# Fitting a minibinder to an acylphosphatase

How can a helical binder grip a surface made largely of loops and strands, where greasy side chains, aromatic rings, charges and exposed backbone sit close together? Covering nonpolar atoms pays, but a polar group stripped of water needs a new partner. This site, on an acylphosphatase from the Bacteroidota/Chlorobiota group, poses that problem.

Target sequence: MSIVNAKIVVSGSVQGVGYRWFADRIARKHELYGFVENRPDGTVFLEVEGERKAVEECVKDLKTGPRSASVTNVAVEWGPPHHLFIAFKIKA

Starting binder, the initial lead: MEEPFRELYEFLKKDPENAKELLKLLEEAEDPEEKLIYFFYFLHKKGMPSEVIFKLKKYVRKKGGEDDEEAQAEIVDKRKKVIEEVAKNQ

Here is the predicted structure of the unmutated complex.
């Protein structure tokens, strides 16, 4: 079992379609810590920490997205955990 | 003692000065959220394995119930007692 950090950029028609709520539900389902936010360039950004397998499953779910979204790409940058997250939050 | 707190106890017993330092950090922080952040980060910086830290994080977050104030208070109390016990037994 390994604990990892992942920075995730989701591209597509993903803002204004409930994606951050979807991401929050997925992160909680996989017992992940971190946050999700909309970026000015139209992407959705997440940073998550948790078990590697759980983060991998989270990425798979994010590629699917909610039915109202159209996900065209999910880019992942893996790294070591810093342990500064104690919850998962939706940022404005 | 429950398993995640047993691992915390054993870790702090290896170097009881860490328990004293941790108590001081937790007493100086006023915000409960900051206390949790500093607690886990401190353990990480002192070399506790990430897997053990994550198990303790999950225990604190989910077993205590996010909406159950009484369960949360019991978890905080148990954590404090473990730290104090080690700090007193230099």
């Amino acid at each position: 079992m390994s604990i990892v950090n992942a920075k995730i950029v989701v591209s597509g028609s993903v803002q204004g379609v409930g994606y951050r709520w979807f991401a929050d539900r997925i992160a909680r389902k996989h017992e992940l810590y971190g946050f999700v936010e909309n970026r000015p360039d139209g992407t959705v950004f997440l940073e998550v920490e948790g078990e590697r397998k759980a983060v991998e499953e989270c990425v798979k779910d994010l590629k699917t997205g909610p039915r109202s979204a159209s996900v065209t790409n999910v880019a992942v940058e893996w790294g070591p955990p810093h342990h500064l997250f104690i919850a998962f939050k939706i940022k404005a | 003692m429950e398993e995640p707190f047993r691992e915390l106890y054993e870790f702090l017993k290896k170097d009881p000065e860490n328990a004293k330092e941790l108590l001081k950090l937790l007493e100086e922080a006023e915000d409960p959220e900051e206390k949790l952040i500093y607690f886990f980060y401190f353990l990480h910086k002192k070399g506790m394995p990430s897997e053990v830290i994550f198990k303790l994080k999950k225990y604190v977050r989910k077993k205590g119930g996010e909406d159950d104030e009484e369960a949360q208070a019991e978890i905080v109390d148990k954590r404090k007692k473990v730290i104090e016990e080690v700090a007193k037994n230099q």

All structures and binding effects here come from computation, not measurement.

## F54K+K62H

Does F54K+K62H help, hurt or leave binding unchanged? It is predicted to hurt greatly, and is dropped.

Both positions lie on binder helix 4. F54 covers target I3, Y33, G50 and E51, while K62 forms a salt bridge with target E31. The variant has no reliable pose. Putting a charge on that patch and weakening the ion pair are both plausible costs.

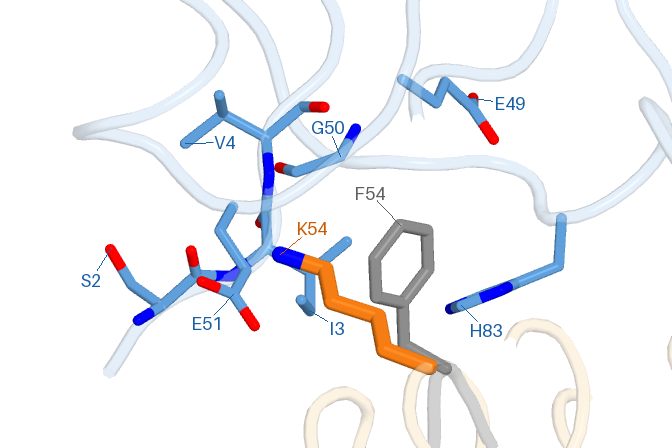
F54K laid onto the earlier pose near target I3, G50 and E51, with the old side chain gray, the new one orange and target residues blue. The close-ups each come from a single predicted structure, whose polar contacts are dashed; a bond that most other predictions lack is treated as absent in the text.

## H44F+R61H

Is H44F+R61H harmful or helpful? Neither, the prediction suggests, so the current lead stays.

On binder helix 3, F44 keeps histidine's contact with target H83 and adds H82. On helix 4, H61 escapes arginine's like-charge encounter with target R28, but loses a hydrogen bond to the target's L32 backbone and only grazes its Y33. Gains and losses may cancel.

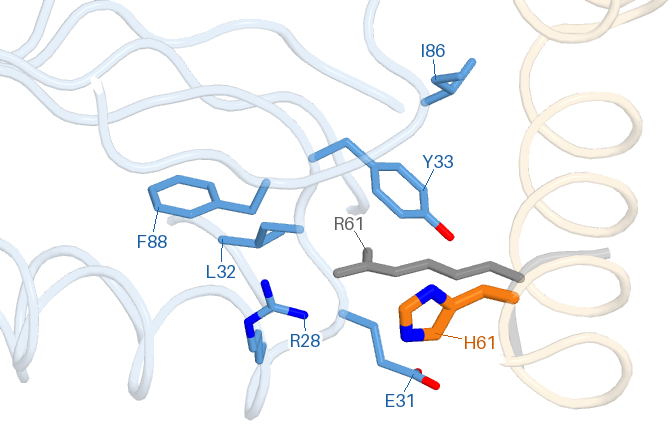
R61H beside target R28, L32 and Y33.

## F40W+K57Y

Would binding be tighter, looser or the same with F40W+K57Y? Far looser, as modelled, and the pair is discarded.

F40, on binder helix 3, rests against target I86. K57, on helix 4, lies against target Y33 and H83 and hydrogen-bonds to the target backbone at H83 and F85. No dependable pose emerges. Tryptophan may crowd I86, and tyrosine probably cannot reproduce lysine's bonds.

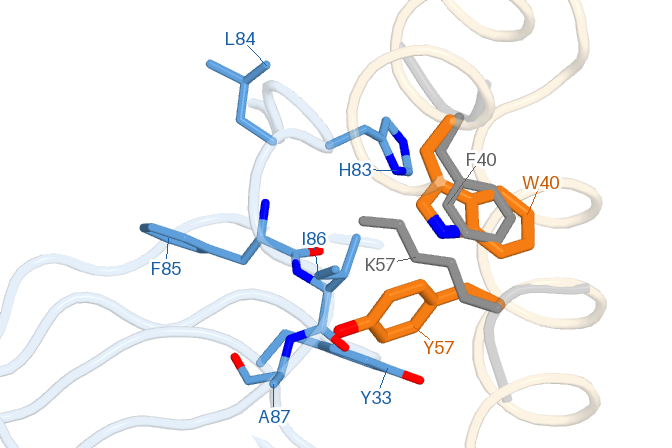
K57Y and F40W laid onto the earlier pose near target Y33, H83, F85 and I86.

## K58V

Does K58V give better affinity than the current lead has? Yes, predicted affinity is far better, and this variant becomes the current lead.

The helix 4 lysine gives up salt bridges with target E31 and E51, while valine keeps the backbone hydrogen bond to target Y33. Elsewhere, binder D67 pairs with target R28, and binder E69 replaces E33 against target I86. Exposed salt bridges often contribute little, and the binder may settle better without these, though the contacts do not establish why.

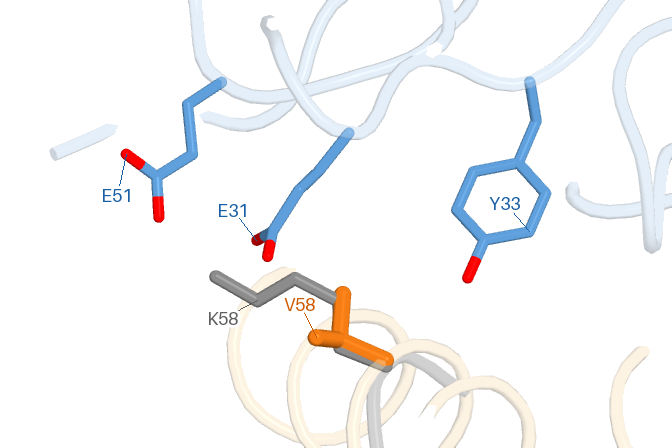
K58V beside target E31, Y33 and E51.

## Y41S

Would the binder bind better or worse after Y41S? Much worse, by prediction, so tyrosine stays.

Y41, on binder helix 3, lies against target L84. Serine scarcely reaches L84 or H83, and binder K57 loses its bond to the H83 backbone. Binder I37 now touches L84, but apparently cannot replace a broad ring over that leucine.

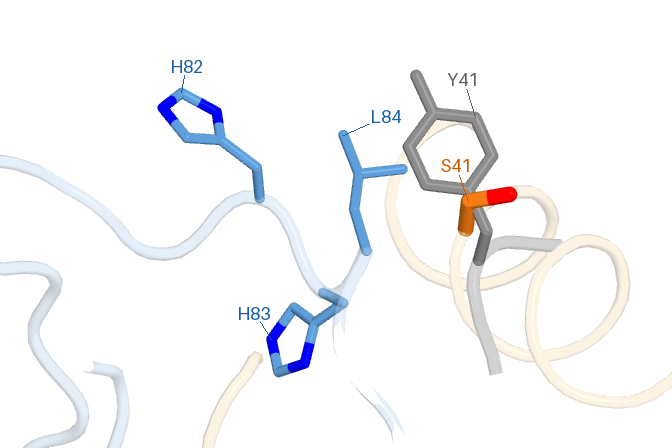
Y41S near target H82, H83 and L84.

## A87V

Does A87V help, hurt or make no difference? It hurts badly in the prediction and is rejected.

Neither residue at this position on binder helix 5 steadily touches the target. Yet binder E66 and D67 lose their salt bridges with target R28, and binder E69 leaves target I86. Branched valine suits helices less than alanine does and might disturb the binder's fold, but no direct contact explains the loss.

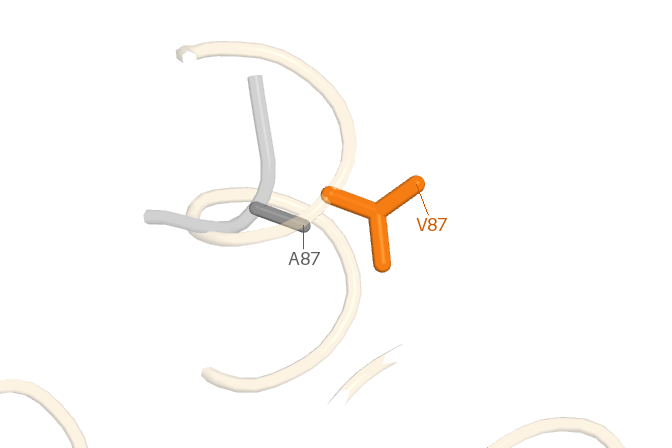
A87V, with no target residue close enough to be drawn.

## S50Q

Is S50Q harmful or helpful? Harmful, going by the model, so serine remains.

On binder helix 4, S50 touches target I3 and hydrogen-bonds to target H83. Glutamine does both and also reaches target P81, but binder K57 loses its packing and backbone bond with H83. The longer side chain seems to gain its contact at a neighbor's expense.

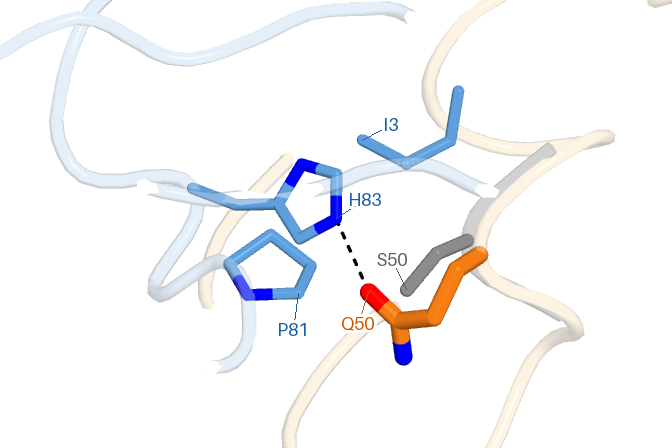
S50Q near target I3, P81 and H83.

## Y41S+F54M

Does Y41S+F54M make binding tighter, looser or the same? Looser, as computed, and neither swap is kept.

Binder S41 again largely uncovers target L84. Binder M54 holds target I3 and Y33 but, unlike the wider ring, misses G50 and E51. The penalty is milder than for Y41S alone, so methionine cannot simply be blamed. New links from binder H44 to the target's P81 backbone and from binder E69 to target K89 may compensate.

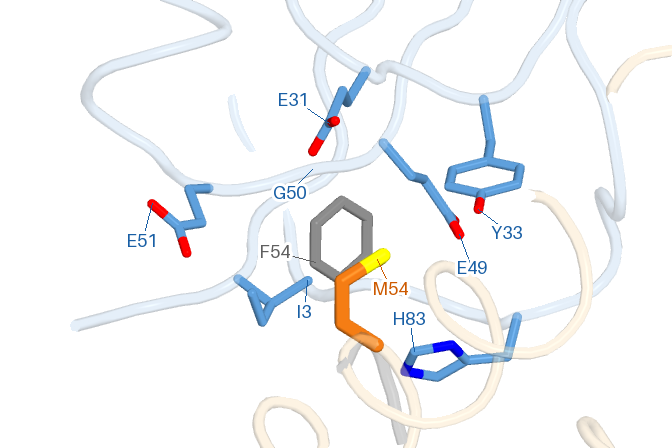
F54M near target I3, Y33, G50 and E51.

## V58K+R79Q

Does V58K+R79Q improve on the current lead's affinity? No, predicted affinity is about equal, and the current lead stands.

Restoring binder K58 restores the salt bridges with target E31 and E51. Position 79, on binder helix 5, has no steady target contact before or after. Given the earlier gain from K58V, a loss would be expected. R79Q may offset it indirectly, but the contacts leave this unexplained, and valine's advantage may depend on context.

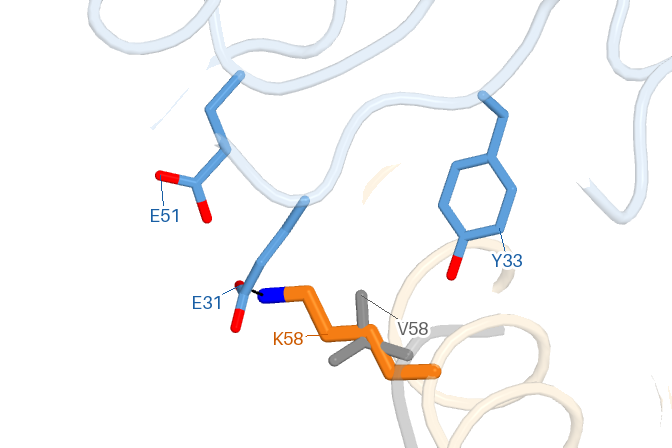
V58K beside target E31, Y33 and E51.

## F54T

Would binding be better or worse after F54T? Far worse, the prediction says, so phenylalanine stays.

Binder T54 touches only target I3, abandoning Y33, G50 and E51. This lone swap isolates the position: a short, partly polar side chain seems unable to cover the patch that the ring spans.

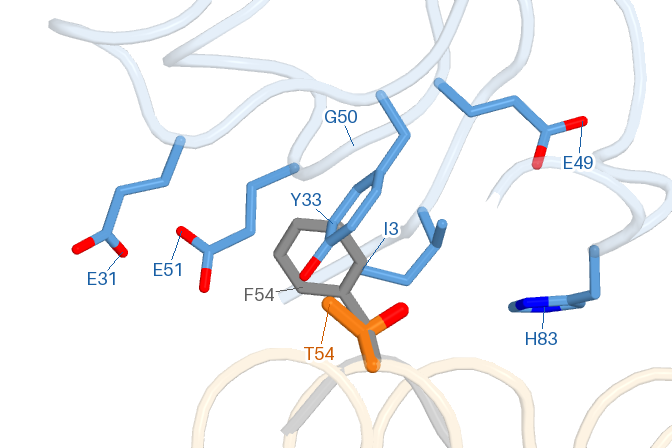
F54T near target I3, Y33, G50 and E51.

## L36Q

Is L36Q a help, a hindrance or neutral? It is a large predicted hindrance and is set aside.

On binder helix 3, leucine and glutamine both contact target I86, but isoleucine's side chain offers an amide no hydrogen-bond partner. Binder D67 also loses target R28, and binder E69 loses I86. The chemistry of this contact probably matters more than its mere presence.

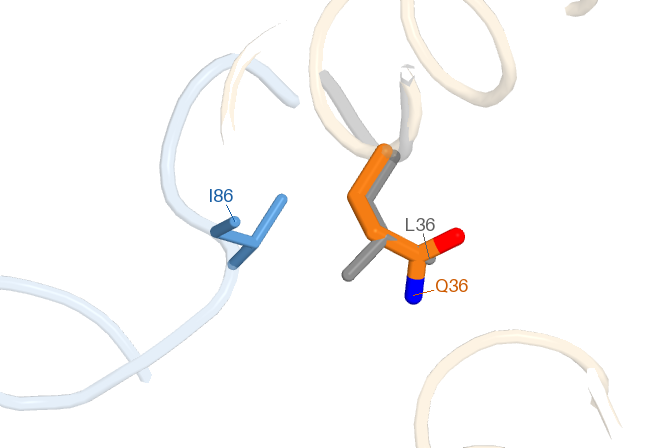
L36Q beside target I86.

## Q72M

Is Q72M harmful or helpful? Neither, as modelled, so it is not carried forward.

Both side chains, on binder helix 5, merely brush target I86, so the greasier one probably buries little extra surface. A new salt bridge between binder E69 and target K89 brings no evident benefit.

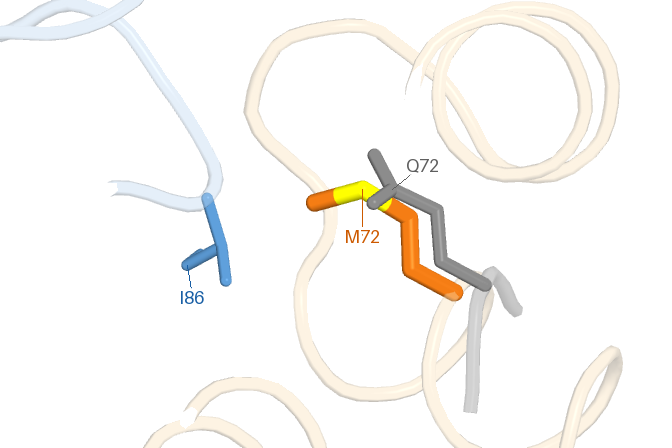
Q72M near target I86.

## M48L+E69P

Will M48L+E69P leave binding tighter, looser or the same? Tighter, by prediction, and both swaps join K58V in the current lead.

Binder position 48, in a loop, has no steady target contact either way. On helix 5, proline gives up glutamate's contact with target I86. No new contact explains the gain. Leucine might improve internal packing, or proline might stiffen the start of its helix, but neither can be credited alone.

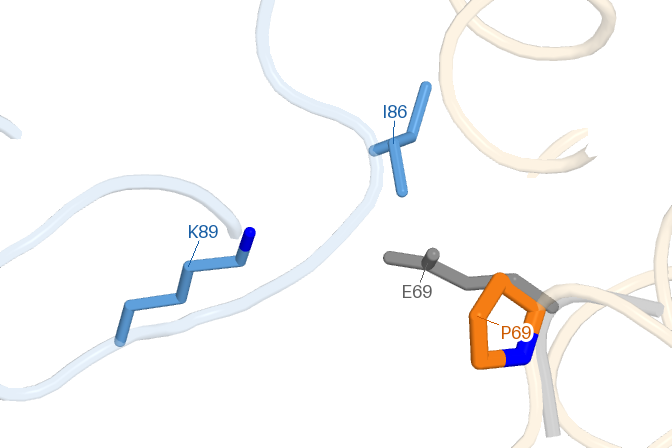
E69P near target I86 and K89.

## I37S+S50Q

Does I37S+S50Q give better affinity than the current lead has? No, computed affinity is far poorer, and both are dropped.

On binder helix 3, I37 helps enclose target I86. Serine instead touches target L84 and hydrogen-bonds to its backbone. Binder Q50 keeps target I3 and H83, but binder K57 again loses its hold on H83. S50Q is already unfavorable alone, and uncovering I86 may add to the cost.

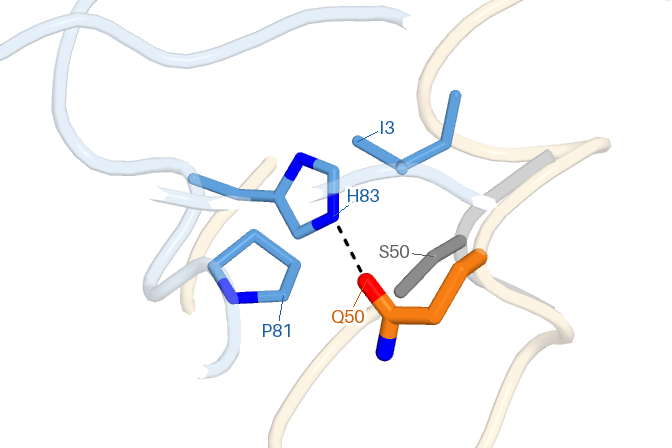
S50Q beside target I3, P81 and H83.

## S50Q+F54M

Would the binder fare better or worse with S50Q+F54M? Its predicted binding is much worse, so the current lead is unchanged.

Binder S50 and F54, a turn apart, both touch target I3, and the variant yields no trustworthy pose. Each swap has been modelled with an intact interface in another setting, so two long, flexible side chains together may be more than this patch tolerates.

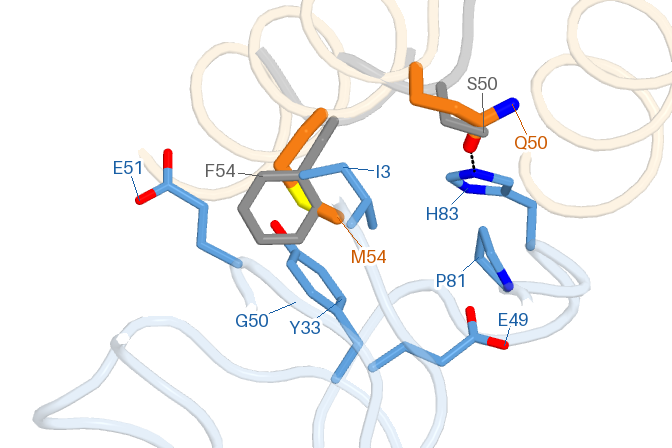
F54M and S50Q near target I3, Y33, G50 and H83.

## E33R+K57N

Does E33R+K57N help, hurt or change nothing? It is expected to hurt severely and is not kept.

E33, on binder helix 3, touches target I86 and pairs with target K89, so arginine would turn attraction into repulsion. Asparagine at binder position 57 is probably too short to reach the target's H83 and F85 backbone. With no credible pose, the two effects cannot be separated.

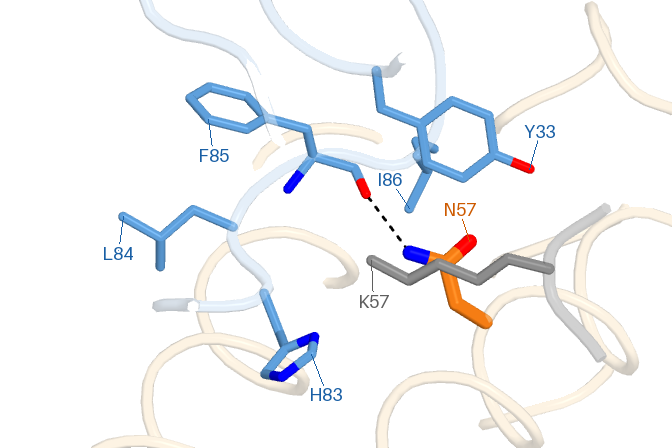
K57N near target Y33, H83 and F85.

## What does this target want from a binder?

The best design carries M48L+K58V+E69P. It is predicted to bind far better than the starting binder, with a confidently modelled interface.

Final sequence: MEEPFRELYEFLKKDPENAKELLKLLEEAEDPEEKLIYFFYFLHKKGLPSEVIFKLKVYVRKKGGEDDPEAQAEIVDKRKKVIEEVAKNQ

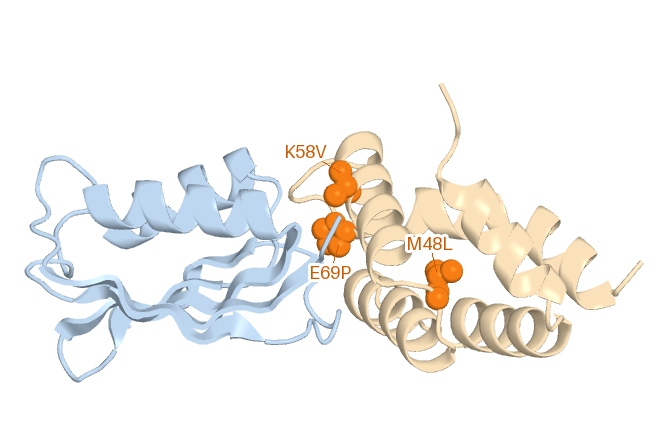
The whole final complex, with the target pale blue, the binder pale orange and the side chains changed from the start as orange spheres.

The predictions favor nonpolar cover for the target's L84 and I86. Binder Y41 supplies a broad ring for the former, while L36, I37 and F40 surround the latter. They also favor a wide aromatic at binder position 54, spanning target I3, Y33, G50 and E51. Single swaps support L36, Y41 and F54 most directly.

Around target H83, the models prefer small S50 on the binder, along with K57, whose long, charged side chain reaches the target backbone. K57 is only ever changed in pairs, so its role is inferred. At the rim, the final binder sets E33 against target K89, K62 against target E31, and E66 and D67 against target R28. Binder position 58 can do without its salt bridges, and valine is favored there, with some dependence on context.

The predictions argue against shrinking binder Y41 or F54, making L36 polar, lengthening S50 to glutamine, or replacing A87 with valine. An extra contact does not guarantee better predicted binding, and a position away from the target can still matter.